# Fitting a helical minibinder to a bacterial deaminase

How do you hold a surface that is greasy in the middle and polar at the rim? Our target, a CMP/dCMP-type deaminase domain-containing protein from Bacillota, poses that problem. Its strands offer hydrophobic side chains, while nearby loops and helices add charges and backbone groups that need partners if buried.

Target sequence: MTELIQKQWKEHSICAAIVNEKMEIISTGKTTIAQTNDPTAHAEVNAIRSACKLLKTATLPTGYWLYSTFEPCPLCSSAIIWSGIDGVVYANDPRFRGSLPNWSFIKCKTILEQGYDIHPVALIEHFMLDDIKNYFTRHEI

Our starting binder, 66 residues long: SYEELEKLAIKLMEEFKSKGGKEKAKKAARALIKRASESKEDDENELIILVVIIIFGQFEIREKKQ

Structure prediction before any mutation:
């Protein structure tokens, strides 16, 4: 893992949020790897840590979902399983990635499926975020 | 700012829960997308898009009943 990769993360803010069963945003997170000198300080991990700290628990209650602007990498996918999150929604729109590599060198779906016995996690993948934006932008306003 | 957008996201989620909230959420998503297309603030746009993803995901969860 090189300084080049860390510099690219500084240039692109990935955002994540955790939402409870009542549709309340419990926490948000963004990547802070360079600011904290912590290679695990990914947006998803930060959101999980913040939610667990707020609720004073290591395992989130039933019905908590994680939302991310980018496919969770293998680190974050594993953290999702251990946190007790019941589901994940992510976008993988090329315009949000820009020129960044796909850091999910193992698909989030695969990791969640293989972690089923630890904690089942539902997954909603929307690589077509551009279609969602077009639907809401061009013809409905 | 980031804080203003976070508060807006919380407010929109509360409106989504109300009577007629599905149509209100669609209208809010369209307005947020338009605001993002007019803004030059990259960090602001990422948070706006996160709010849109949350709204869309809540529609999917409610329709599919997992």
């Amino acid at each position: 893992m090189t300084e080049l990769i860390q510099k690219q993360w500084k240039e692109h803010s990935i955002c994540a949020a955790i939402v409870n069963e009542k549709m309340e945003i419990i926490s948000t997170g963004k990547t802070t790897i360079a600011q904290t000198n912590d290679p695990t300080a990914h947006a998803e991990v930060n959101a999980i840590r913040s939610a667990c700290k707020l609720l004073k628990t290591a395992t989130l209650p039933t019905g908590y979902w994680l939302y991310s602007t980018f496919e969770p990498c293998p680190l974050c996918s594993s953290a999702i399983i251990w946190s007790g999150i019941d589901g994940v929604v992510y976008a993988n729109d090329p315009r949000f990635r820009g020129s960044l590599p796909n850091w999910s060198f193992i698909k989030c779906k695969t990791i969640l499926e293989q972690g089923y016995d630890i904690h089942p996690v539902a997954l909603i993948e929307h690589f077509m975020l551009d279609d969602i934006k077009n639907y809401f932008t061009r013809h409905e306003i | 700012s980031y804080e203003e957008l976070e508060k807006l996201a919380i407010k929109l989620m509360e409106e989504f829960k109300s009577k007629g909230g599905k149509e209100k959420a669609k209208k809010a998503a369209r307005a947020l997308i338009k605001r993002a297309s007019e803004s030059k603030e990259d960090d602001e746009n990422e948070l706006i898009i996160l709010v849109v993803i949350i709204i869309f995901g809540q529609f999917e969860i409610r329709e599919k009943k997992q």

Every structure and binding effect here is computed, not measured. The binder lays helix 3 across the strands, with helices 1 and 2 alongside. We compare each mutant with the current lead, initially this design. Swaps always refer to the binder.

## I54L, F56Y, I61A, R62E

We begin on helix 3. I54 rests against the target's V19, I25 and Y67, F56 against I132 and I61 against W65, while R62 grazes M23. The mutant comes out behind in the prediction, with no reliable placement. Shrinking I61 may uncover hydrophobic surface, but any swap could be responsible.

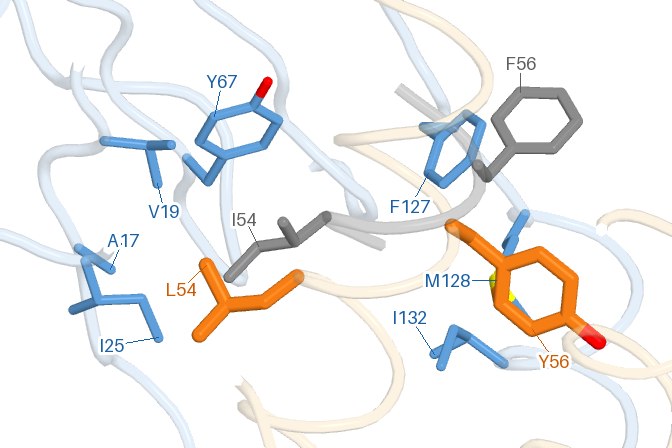
I54L and F56Y near the target's V19, I25, Y67 and I132, with old side chains gray, new ones orange and target residues blue. Throughout, dashed lines are the polar contacts of just the one model drawn; the discussion ignores those that don't recur across predictions.

## F16L, K26W

F16 in helix 1 meets the target's M23, and K26 in helix 2 meets its F136. The prediction hardly moves. Leucine only brushes M23 and tryptophan only brushes M128, suggesting that neither original contact is essential.

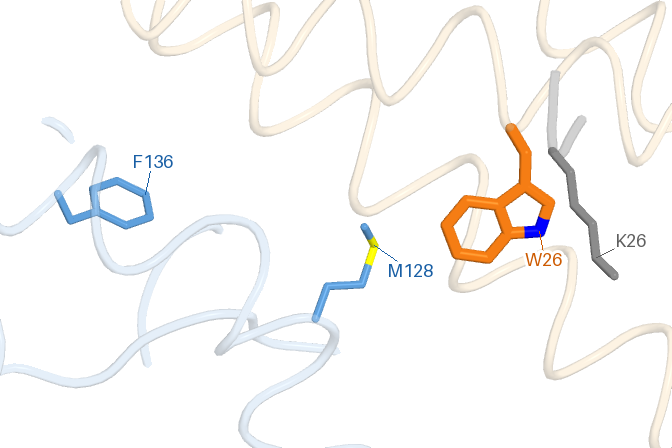
K26W with the target's M128 and F136.

## A9W, F16N, V52I, I61Y

In helix 1, A9 grazes the target's I25 and F16 contacts M23. In helix 3, V52 grazes I132 and I61 contacts W65. These swaps are expected to hurt. The binding geometry becomes uncertain, so crowding by the larger side chains is only a guess.

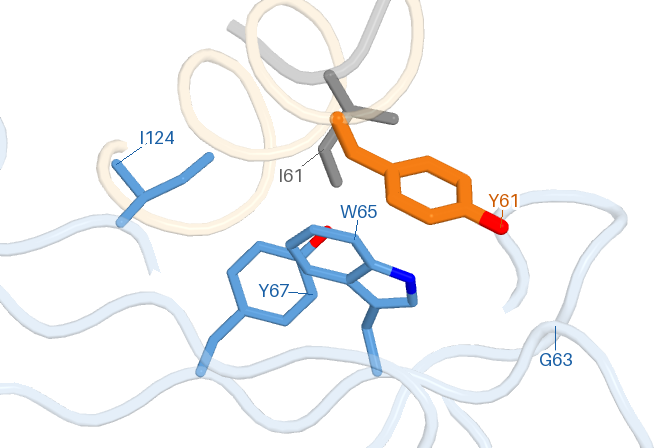
I61Y beside the target's W65, Y67 and I124.

## E6S, E46H, I49V, F56S

E6 in helix 1 hydrogen-bonds to the target's T28. Along helix 3, E46 bonds to the backbone of target S13, I49 touches F96 and F56 touches I132. The prediction puts this mutant behind, without a dependable pose. Trimming two hydrophobic side chains together may cost too much buried surface.

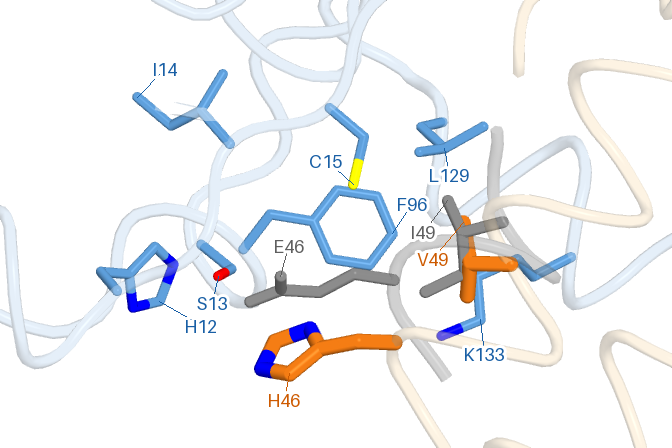
E46H and I49V, overlaid on the earlier pose, near the target's S13 and F96.

## E46R, I61F

Again we change the binder's partners for target S13 and W65. The pair is expected to hurt, and no trustworthy complex emerges. Charge reversal at 46 or a rigid ring at 61 could explain it.

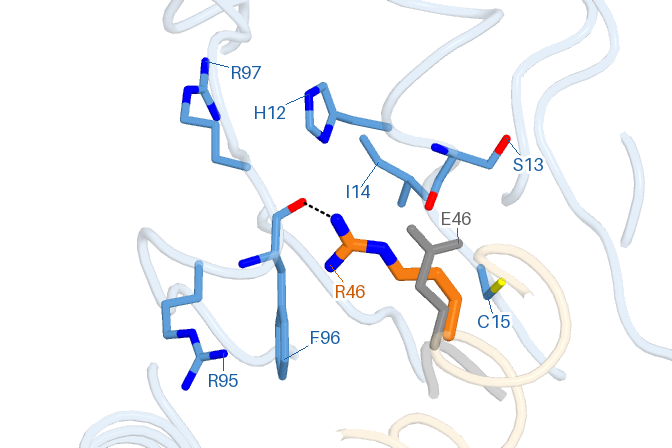
E46R among the target's S13, R95, F96 and R97.

## E46M, E60N

E46 has its bond to the target's S13 backbone, while E60, further along helix 3, skims I124. In the prediction, this is a draw. Methionine loses the bond but lies against S13 and T69, perhaps compensating, and asparagine still skims I124.

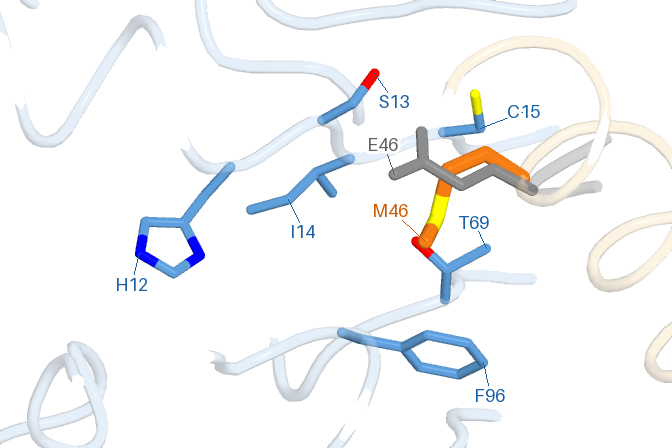
E46M near the target's S13 and T69.

## R30E, R62V

R30 in helix 2 leans on the target's F136, and R62 grazes M23. Predicted binding stays level. Glutamate keeps a faint touch on F136 and valine finds no lasting partner, so both arginines look dispensable here.

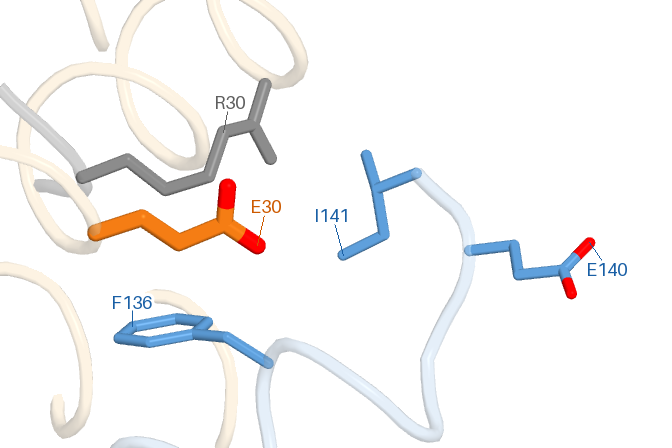
R30E beside the target's F136, E140 and I141.

## I33L, F56L, Q58R, I61R

I33 in helix 2 brushes the target's I132 and K133. F56 contacts I132, I61 contacts W65, and Q58, also in helix 3, touches M23 and hydrogen-bonds to Y67. The mutant falls behind in the prediction and has no settled position. Putting two positive charges against largely hydrophobic surface is a plausible cause.

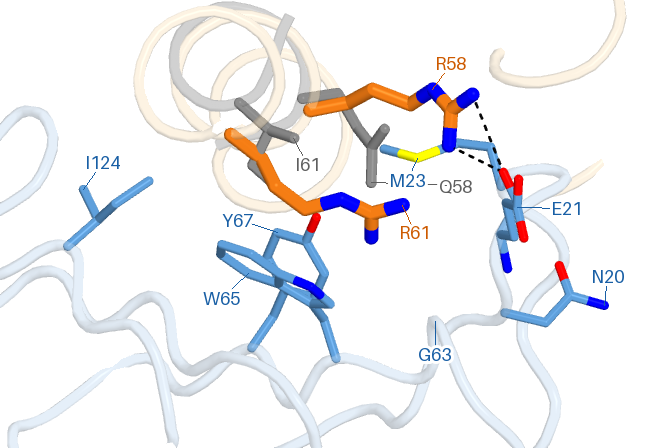
I61R and Q58R near the target's M23, W65 and Y67.

## I49V, L50H

Now to the middle of helix 3. I49 touches the target's F96, and L50 nestles among its C15, A16, A17, Y67, S68 and T69. These swaps are expected to hurt, leaving the pose in doubt. A polar ring probably suits that snug site poorly, though valine may contribute.

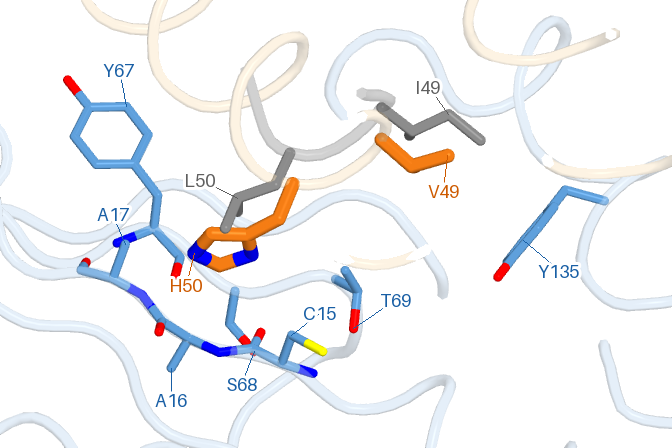
L50H and I49V by the target's C15, A17, Y67 and T69.

## A29E, I61Y

A29 in helix 2 sits against the target's F136, and I61 against W65. This pair comes out behind in the prediction, with no credible placement. Glutamate may be partly buried, although every mutant that replaces I61 has also lost ground.

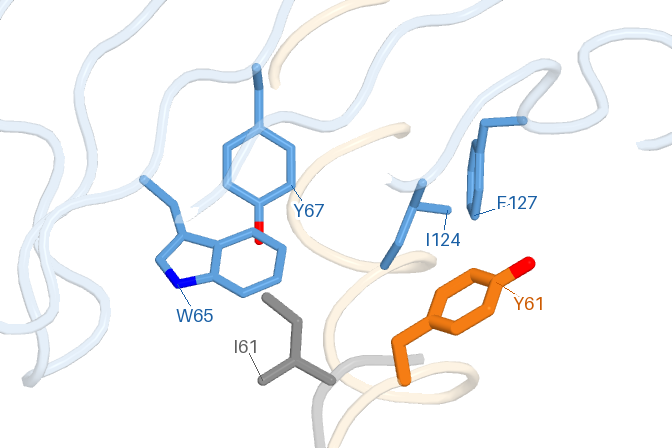
I61Y with the target's W65, Y67, I124 and F127.

## R30F, I49V, L50N, G57I

R30 meets the target's F136, I49 meets F96 and L50 fills its site on the strands. G57, in helix 3, passes close to Y67 and V89. The combination is expected to hurt, and the binder's location becomes unclear. Burying an amide at 50, or adding bulk at 57, could be the trouble.

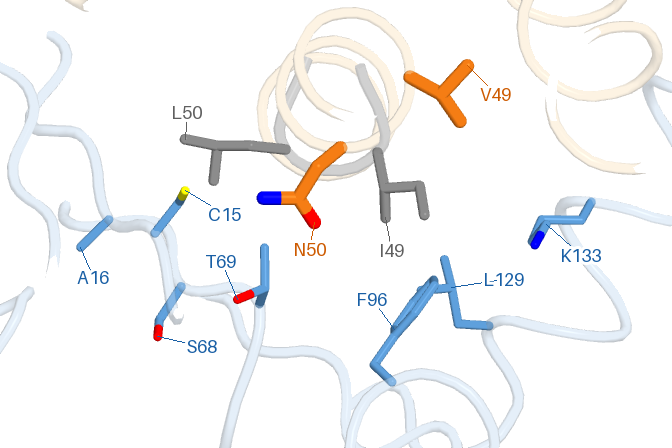
L50N and I49V, overlaid on the earlier pose, near the target's C15, T69 and F96.

## K40D, D43E, E46S, I53M

K40, in the loop before helix 3, has no regular partner. D43 grazes the target's S13, E46 bonds to that residue's backbone, and I53 touches T69 and A91. This mutant comes out ahead in the prediction and becomes the current lead.

The pose shifts. M53 reaches the target's S68, V89, Y90, A91 and F127, while E43 forms a salt bridge with K30. S46 keeps the S13 bond, D40 approaches R138, and the binder's Q58 adds a backbone bond to Y67. Flexible methionine and complementary charges may share the credit.

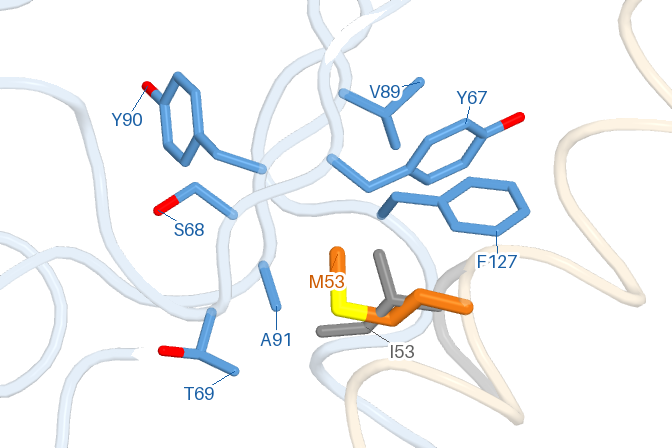
I53M among the target's S68, V89, Y90, A91 and F127.

## F16A, F56M

F16 contacts the target's M23, and F56 now lies on F127 and M128. The prediction is a tie, so neither swap is kept. Alanine lets go of M23, while methionine keeps both of its partners. Apparently a flexible hydrophobic chain can stand in for the ring at 56.

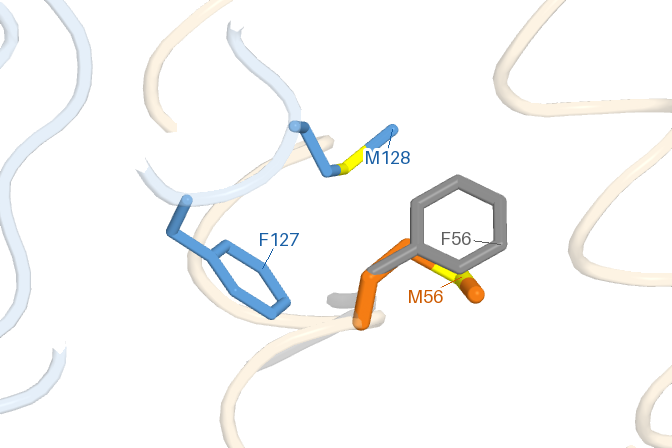
F56M against the target's F127 and M128.

## Q58W, R62N

Q58 lies against the target's M23 and Y67, bonding to Y67 through side chain and backbone. R62 now contacts M23 too. Little changes in the prediction. Tryptophan retains the backbone bond and gains one to the target's E21 backbone, while asparagine disengages. Gains and losses may cancel.

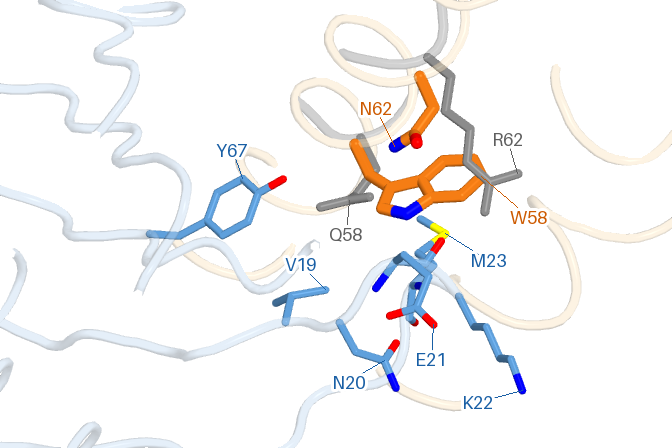
Q58W and R62N near the target's E21, M23 and Y67.

## F16A, E60Y

F16 still touches the target's M23, and E60 just reaches F127. These swaps are expected to help, and both enter the current lead. Tyrosine settles against I124 and F127, alanine only grazes M23, and the binder's D42 gains a bond to target S13. Since F16A appeared in a tie, the likelier cause is the new ring covering hydrophobic surface that glutamate suited poorly.

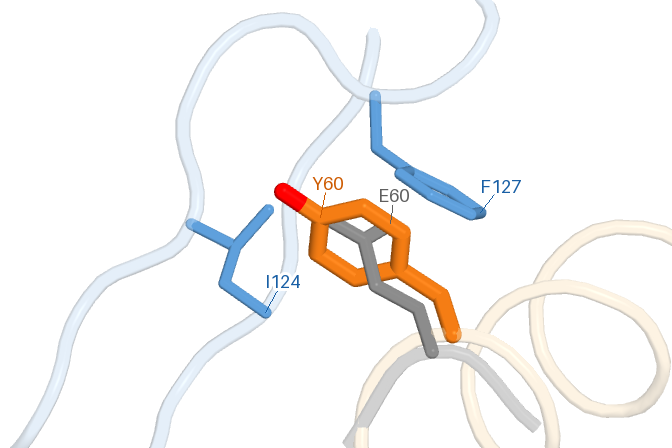
E60Y against the target's I124 and F127.

## K17R, A36V

K17 in helix 1 touches the target's M23, bonds to the K22 backbone and forms a salt bridge with E24. A36 in helix 2 skims Y135 and H139. The prediction puts the pair ahead, and we carry both forward.

Arginine lies along M23 and E24 without lysine's polar links. Valine presses on Y135, and its backbone bonds to R138. Hydrogen bonds from the binder's E6 and D42 disappear, but so does a like-charge approach between its E14 and target E24. Closer packing and less repulsion may outweigh the lost bonds.

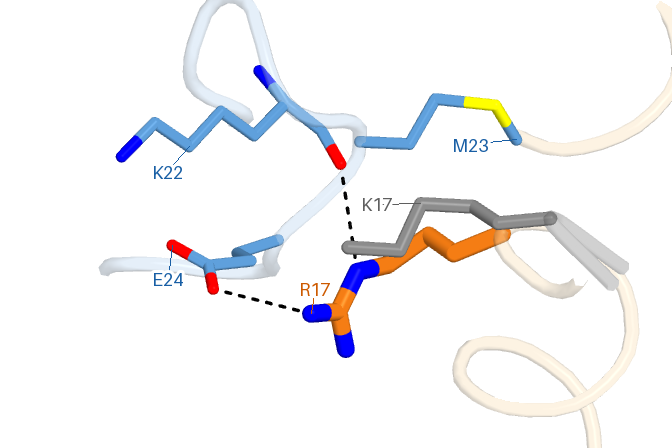
K17R alongside the target's K22, M23 and E24.

## D42P, N45G

Near the start of helix 3, D42 now hydrogen-bonds to the target's H139, and N45 rests on Y135. The mutant comes out ahead in the prediction and takes over as the current lead.

Proline contacts the target's H12, with a backbone bond to Y135, which glycine scarcely touches. The binder's S39 gains a backbone bond to H139 as V36 loses its bond to R138. Proline is often comfortable in a helix's first turn, and glycine may let this end sit closer.

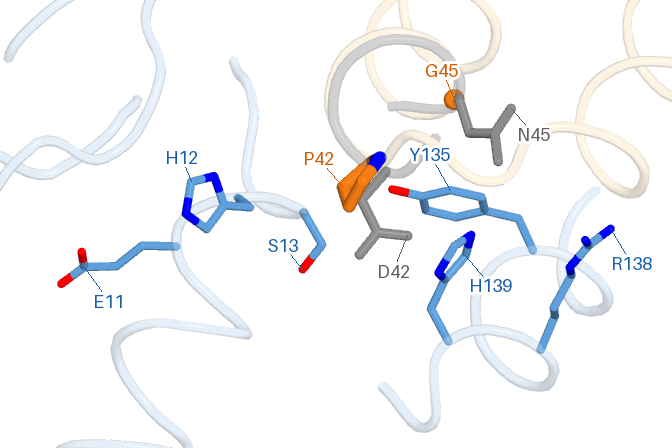
D42P and N45G near the target's H12, Y135 and H139.

## E15M, P42D, L50I, G57A

E15 in helix 1 has no stable partner. P42 meets the target's H12 and Y135, L50 covers its C15, A16, A17 and Y67, and G57 skims Y67 and F127. The mutant lands far behind in the prediction.

M15 remains unengaged and D42 keeps proline's contacts. Isoleucine loses the target's A16 and A17, shifting toward S68 and T69. A57 presses on Y67 and F127, while the binder's M53 loses Y67. Branching at 50 and an extra methyl at 57 may unseat the helix, though neither is tested alone.

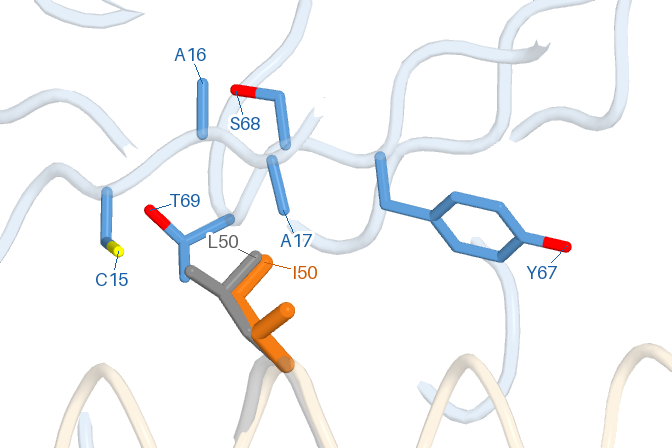
L50I by the target's C15, A16, A17 and Y67.

## G21S, S39T

G21 in helix 2 makes no sustained target contact, while S39 in the loop has its backbone bond to the target's H139. The pair is expected to hurt. S21 finds no partner, and threonine's backbone bonds to R138 instead. The binder's P42, M53 and F59 lose contact with H12, Y67 and M23 respectively, so a small backbone adjustment may spread across the interface.

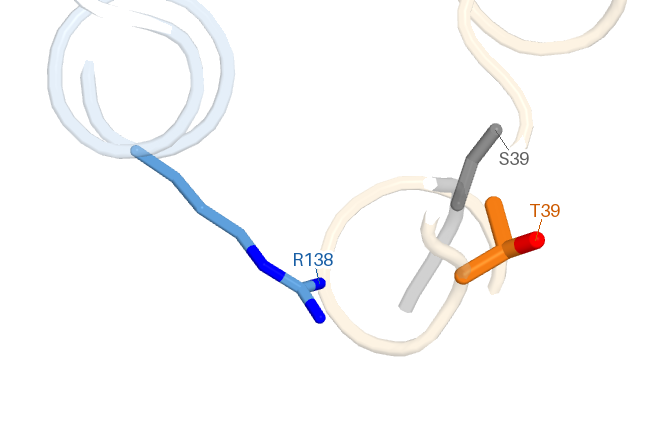
S39T beside the target's R138.

## What this target asks of a binder

The best design overall carries F16A, K17R, A36V, K40D, D42P, D43E, N45G, E46S, I53M and E60Y. It comes out far ahead of the start in the prediction, with a confidently modelled interface.

Its sequence: SYEELEKLAIKLMEEARSKGGKEKAKKAARALIKRVSESDEPEEGSLIILVVMIIFGQFYIREKKQ

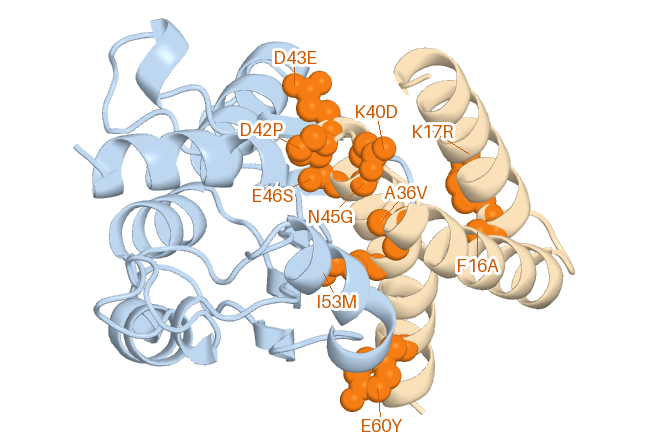
The final complex, with the target pale blue, the binder pale orange and side chains that differ from the start as orange spheres.

The predictions favor a hydrophobic face on helix 3. Leucine at 50 covers the target's C15 to A17, methionine at 53 spans V89 to A91, and isoleucines at 49, 54 and 61 meet I132, V19 and W65 respectively. Position 56 accepts phenylalanine or methionine, tyrosine at 60 covers I124 and F127, and glutamine at 58 bonds to Y67.

At the rim, they favor acids at 40 and 43 facing the target's R138 and K30, serines at 39 and 46, and proline at 42 paired with glycine at 45. Valine at 36 and arginine at 17 add flanking contacts.

They argue against replacing L50 or I61, shortening I49, enlarging G57, or disturbing G21 and S39 together. Because every swap travels with others, these warnings apply most firmly to the combinations we have seen.